Substitutions in a minibinder against (R)-specific enoyl-CoA hydratase

The target was (R)-specific enoyl-CoA hydratase.

Target sequence: MDQSLEFDAIQIGQKASLTKTITECDIYTFAGITGDFNPVHIDAEFARKSIFKERIAHGMLTAGLISAVLGTKLPGINTVYLKQELEFTSPVRIGDTITAQVEVLEKKPEKKIIRLKTIATNQEGKLVLKGEAVVIKPVS

Starting binder sequence: RRYEDSDELSPAEIQRFIKALSGDGGSQEAQAAFLQLNADVQAEFGDDTRALDREFKRRLRALLAAQ

All structures and effects on binding reported here were computed, not measured in experiments.

In trial 1, the binder carrying P11Y and D53L was computed to bind far less favorably than the starting design. Binder Asp53 had hydrogen-bonded to the backbone of target Glu24 and Cys25, which a leucine side chain cannot do, whereas Pro11 had only grazed target Glu45. Losing those bonds was the likelier cause, although the variant could not be placed reliably.

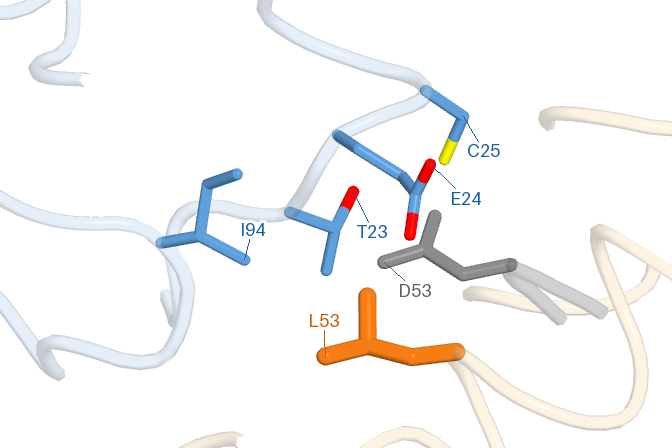
D53L near target Thr23, Glu24 and Cys25, with the old side chain gray, the new one orange and target residues blue. Each close-up shows one of several predicted models, with close polar atoms joined by dashes; the text counts only contacts that most of the models share.

In trial 2, incorporating N38F and F56Y was predicted to leave affinity about unchanged. Binder Phe38 still lay against target Cys25 and Thr29, without asparagine's hydrogen bond to the latter, and binder Tyr56 kept the packing against target Cys25 and Tyr28. The hydrogen bond appeared dispensable, but neither substitution was kept.

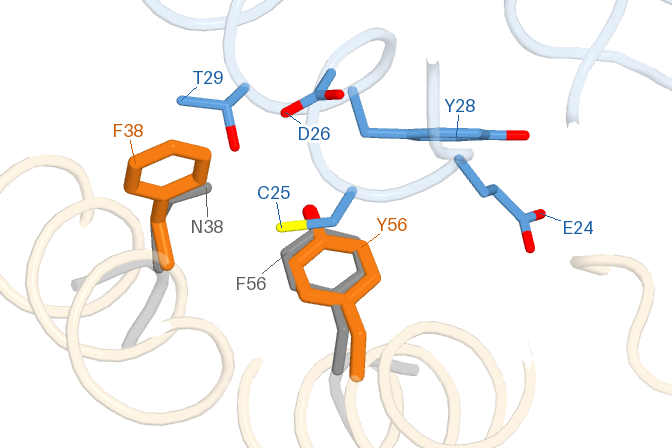
F56Y and N38F with target Cys25, Tyr28 and Thr29.

Checked in silico in trial 3, L21I, F34V and L35A looked neutral and were not retained. Binder Ile21 covered target Gly32 and Phe37 as leucine had. The shorter Val34 withdrew from target Tyr28 and Thr29, and Ala35 lost a marginal contact with target Ile33, while binder Ser22 met target Phe37. The lost packing apparently contributed little, or was offset.

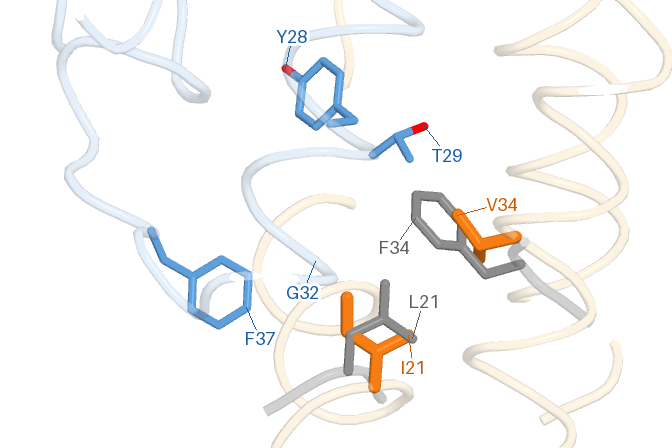
L21I and F34V with target Tyr28, Thr29, Gly32 and Phe37.

The L9I and F34V variant of trial 4 was expected to bind about as well as the starting design, which remained the current lead. Binder Ile9 preserved the contact with target Tyr28, while Val34 only brushed target Thr29. This again suggested that binder position 34 did not need an aromatic ring.

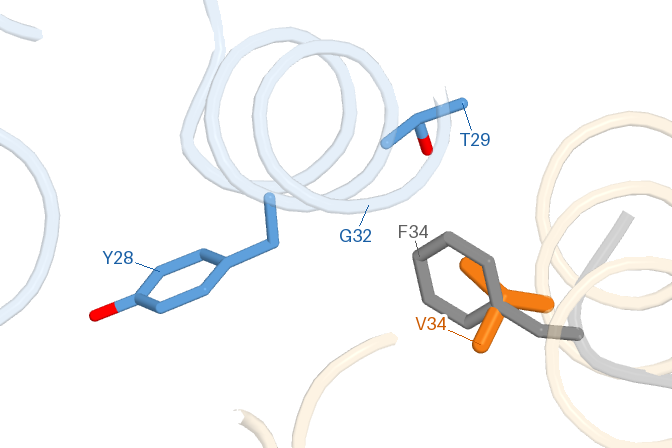
F34V with target Tyr28, Thr29 and Gly32.

Per the model, I18L and D24N in trial 5 probably lowered affinity, and no dependable binding arrangement emerged. Binder Ile18 had rested against target Phe37 and Ile42, whereas binder Asp24 had made no consistent contact. This hydrophobic patch may have suited the branching of isoleucine, although the substitutions were not separated.

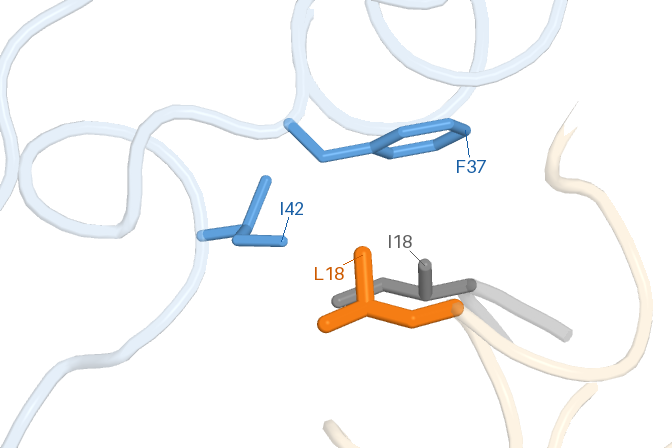
I18L with target Phe37 and Ile42.

In trial 6, the binder carrying I14M, L52M and K57T was computed to bind much less favorably than the current lead. Binder Ile14 had contacted target Ile42 and Asp43, Leu52 had contacted target Cys25, and Lys57 had formed a salt bridge with target Glu24. The variant's placement was uncertain, so either the lost charge or a poorer fit of the flexible methionines could have been responsible.

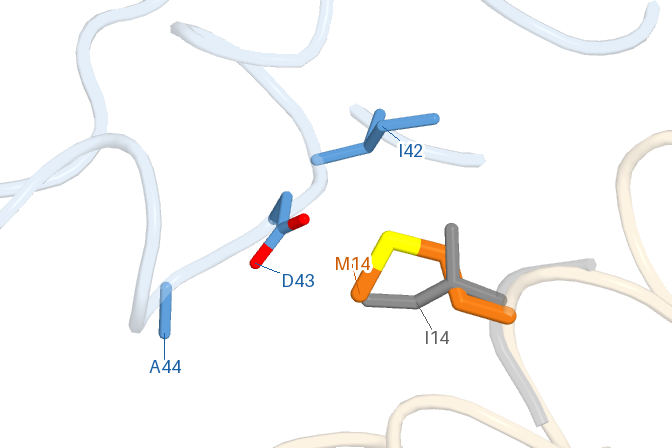
I14M with target Ile42, Asp43 and Ala44.

In trial 7, incorporating E8D and D53L was predicted to reduce affinity sharply, and gave no reliable complex. Binder Glu8 had touched target Ala44 and paired with target Arg48, so shortening it may have mattered. However, a second large loss involving D53L pointed to binder Asp53, whose carboxylate suited the exposed backbone amides at the start of a target helix.

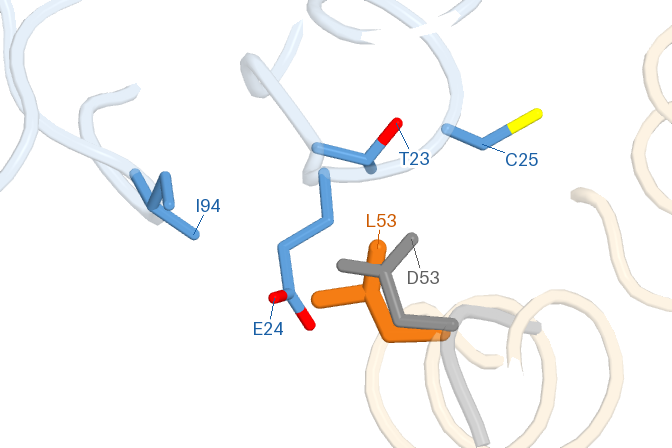
D53L near target Thr23, Glu24 and Cys25, with the variant superimposed on the earlier design's pose.

Checked in silico in trial 8, D5S and L21M looked like an improvement, and the variant became the current lead. Binder Asp5 had lacked a stable partner, whereas Ser5 hydrogen-bonded to target Glu24 and Arg55. Binder Met21 kept leucine's contacts with target Gly32 and Phe37, and binder Arg1 and Arg2 reached target Thr97 and Arg93, respectively. A small neutral hydroxyl plausibly suited the mixed charges around position 5, although methionine may also have contributed.

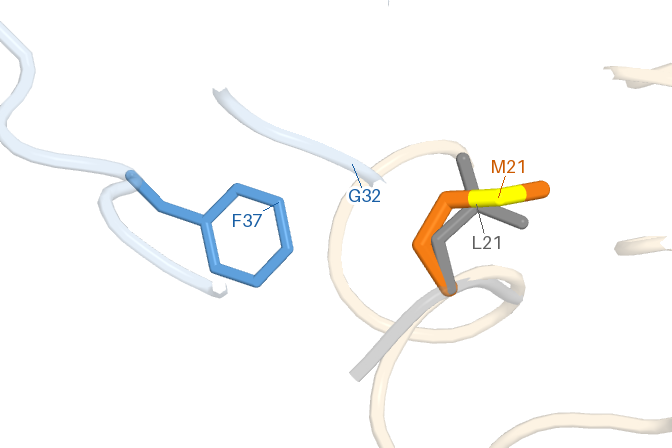
L21M with target Gly32 and Phe37.

The Y3L, S22M and F56I variant of trial 9 was expected to bind far less tightly than the current lead. Binder Tyr3 had lain against target Ile94 and Gly95, and Phe56 against target Cys25 and Tyr28, while Ser22 had scarcely reached target Phe37. Removing both aromatic rings may have undermined the packing, but the new contacts could not be established.

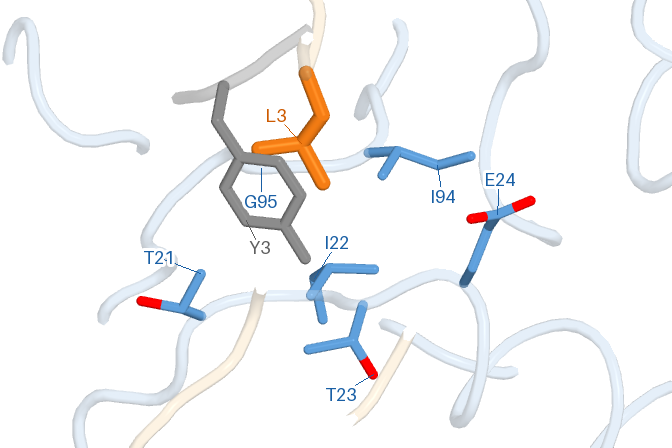
Y3L with target Ile94, Gly95 and Thr21 through Glu24.

Per the model, E8D and L52E in trial 10 probably lowered affinity greatly, leaving the binder's position unresolved. Binder Leu52 had covered target Cys25, where a partly buried carboxylate would presumably be costly. Shortening binder Glu8 may also have broken its salt bridge with target Arg48.

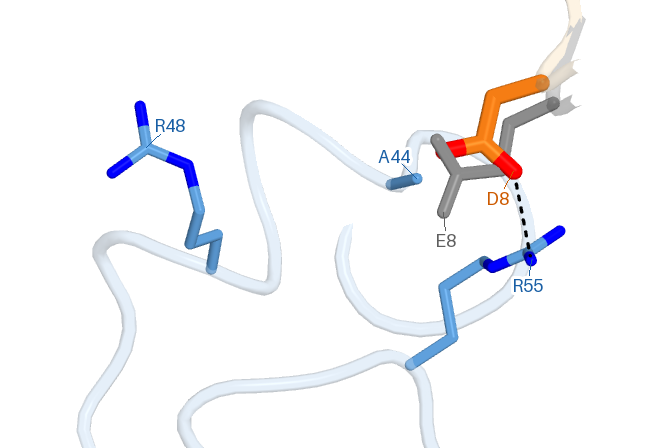
E8D with target Ala44, Arg48 and Arg55.

In trial 11, the binder carrying S5E, E8D and K57I was computed to bind less favorably than the current lead. Binder Glu5 lost serine's hydrogen bonds, Asp8 paired with target Arg55 instead of Arg48 but approached the like charge of target Glu24, and Ile57 touched that glutamate without a salt bridge. Backbone bonds from binder Arg1 and Arg2 also disappeared. The more negative binder seemed a poorer match for this site.

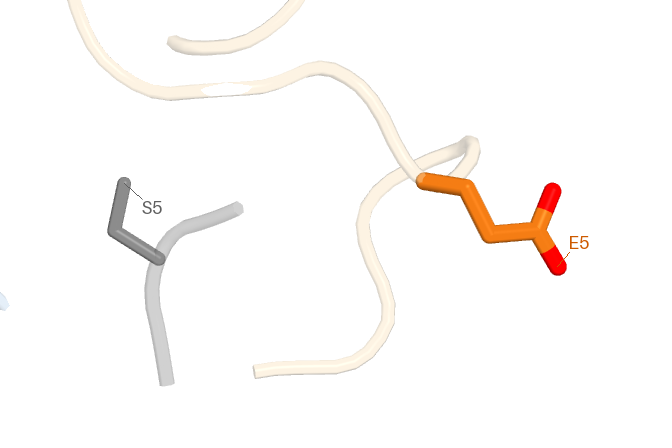
S5E with the old binder superimposed on the new pose and no target residue near enough to draw.

In trial 12, incorporating S5E, E8K and F17V was predicted to reduce affinity severely. Binder Glu5 again had no stable partner, and Lys8 kept target Ala44 but lost the pairing with target Arg48. Binder Phe17 had spanned target Tyr28 and Phe37, whereas valine only grazed the latter. Lost aromatic packing probably compounded the polar losses, which included the salt bridge from binder Arg2 to target Glu54.

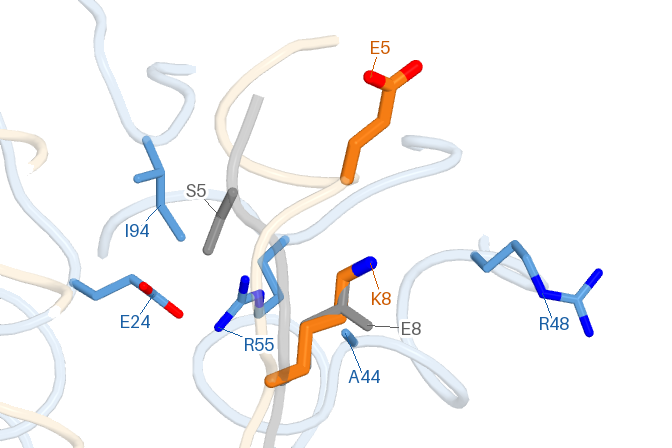
E8K and S5E with target Glu24, Ala44, Arg48 and Arg55.

Checked in silico in trial 13, E8R, I18V and L52I looked like a large setback. Binder Arg8 exchanged the salt bridge with target Arg48 for a position near the like charge of target Arg55. Binder Val18 retained target Phe37 but no longer reached Ile42, while binder Ile52 still met target Cys25. Repulsion and reduced hydrophobic coverage were both plausible causes.

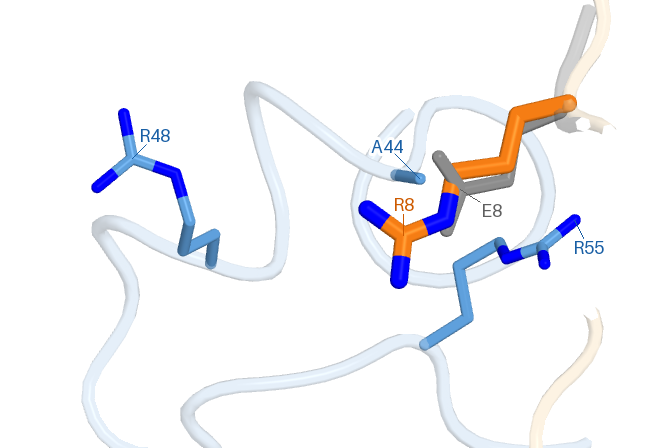
E8R with target Ala44, Arg48 and Arg55.

The E8P, P11R and N38A variant of trial 14 was expected to bind far more tightly than the current lead, and replaced it. Binder Pro11 had only skimmed target Glu45, whereas Arg11 lay against target Asp43 and formed a salt bridge with it. Binder Pro8 kept target Ala44 without the bridge to target Arg48, and may have stiffened its loop. Binder Ala38 largely withdrew from target Cys25 and Thr29 as binder Gln42 gained contact with that cysteine, and binder Arg1 and Arg2 lost backbone bonds. The new salt bridge was an attractive explanation, but no substitution was tested alone.

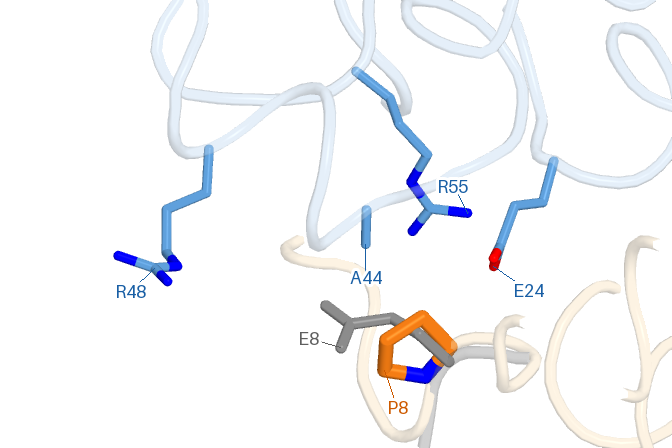
E8P with target Glu24, Ala44, Arg48 and Arg55.

Per the model, T49H, D53Q and F56W in trial 15 probably lowered affinity greatly. Binder His49 preserved the contacts with target Thr21 and Thr23, but Gln53 bonded only to the backbone of target Glu24, losing Cys25. Binder Trp56 extended its packing to target Glu24, while binder Tyr3 lost target Ile94 and binder Phe34 lost target Tyr28 and Thr29. The larger side chains may have weakened the backbone anchor and displaced neighboring contacts.

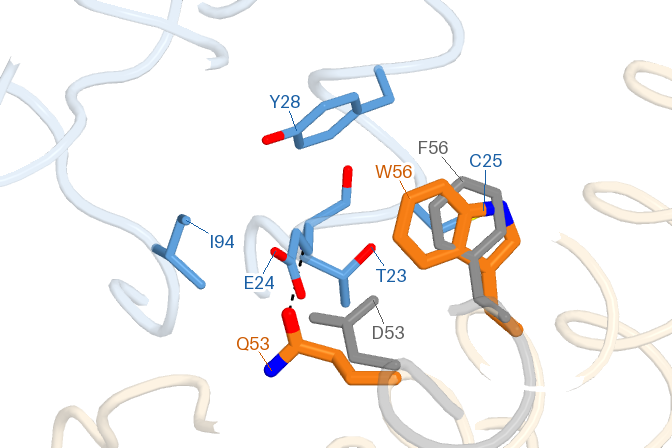
D53Q and F56W with target Thr23, Glu24, Cys25 and Tyr28.

In trial 16, the binder carrying D24E, Q31K and D47N was computed to bind comparably to the current lead, and was not adopted. None of the original side chains had engaged the target consistently, and among their replacements only Lys31 brushed target Gly32. These positions appeared peripheral.

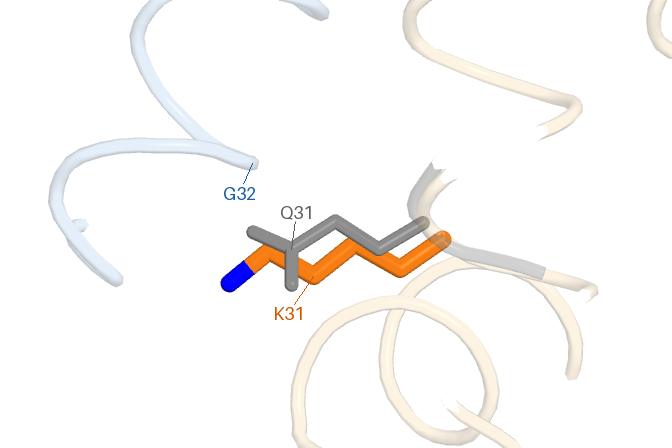
Q31K with target Gly32.

In trial 17, incorporating Y3E and I14E was predicted to reduce affinity sharply. Binder Glu3 lost tyrosine's packing against target Ile94 and Gly95, and binder Ser5 lost its hydrogen bond to target Glu24. Binder Glu14 still contacted target Ile42 and Asp43, but placed a negative charge beside both a hydrophobic side chain and another carboxylate. Either substitution could have driven the loss.

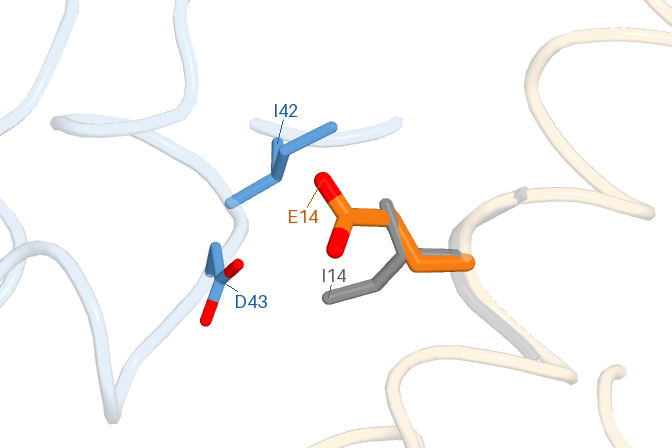
I14E with target Ile42 and Asp43.

Checked in silico in trial 18, Q31K and T49A looked neutral and were not kept. Binder Lys31 again only grazed target Gly32. Binder Ala49 retained target Thr21 but lost Thr23, while binder Phe56 gained contact with target Glu24. Threonine therefore seemed unnecessary at position 49.

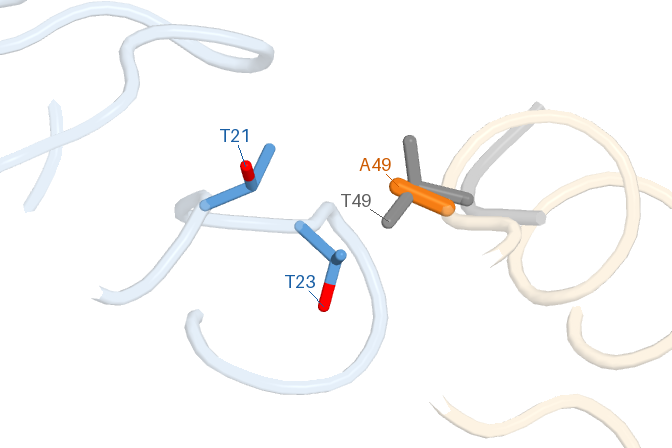
T49A with target Thr21 and Thr23.

The best design overall came from trial 14 and carried D5S, E8P, P11R, L21M and N38A. It was predicted to bind far better than the starting design, with a confidently modelled interface.

Final binder sequence: RRYESSDPLSRAEIQRFIKAMSGDGGSQEAQAAFLQLAADVQAEFGDDTRALDREFKRRLRALLAAQ

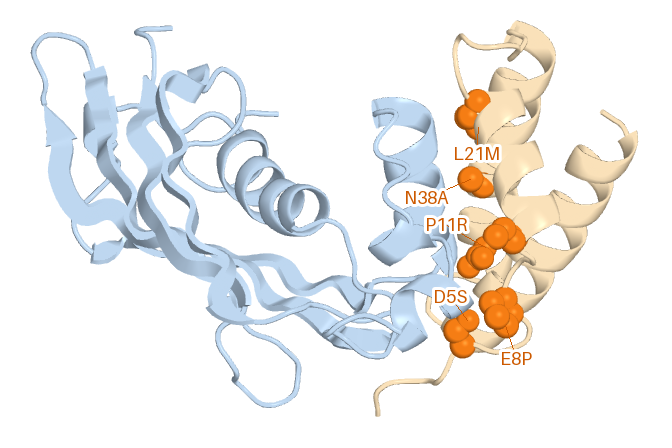
The whole final complex, with the target pale blue, the binder pale orange and side chains that differ from the start as orange spheres.

Because substitutions were always tested in groups, the preferences at individual positions remained inferences. The predictions favored hydrophobic coverage of target Cys25, Tyr28, Phe37 and Ile42, supplied by binder isoleucines at 14 and 18, aromatic rings at 17 and 56, leucine at 52, and nonpolar side chains such as Leu9 and Met21. Around this core they favored binder Asp53 bonded to the backbone of target Glu24 and Cys25, a small hydroxyl at binder position 5, and binder Tyr3 against target Ile94 and Gly95. Positive side chains at binder positions 11 and 57 complemented target Asp43 and Glu24, and proline suited position 8 in the combination tested. Binder positions 24, 31, 34, 35, 38, 47 and 49 tolerated some change.

The predictions disfavored variants that replaced binder Asp53, introduced acidic side chains at 3, 5, 14 or 52, placed aspartate or a positive charge at 8, removed the charge at 57, reshaped Ile18, or gave up the aromatic rings at 3, 17 or 56.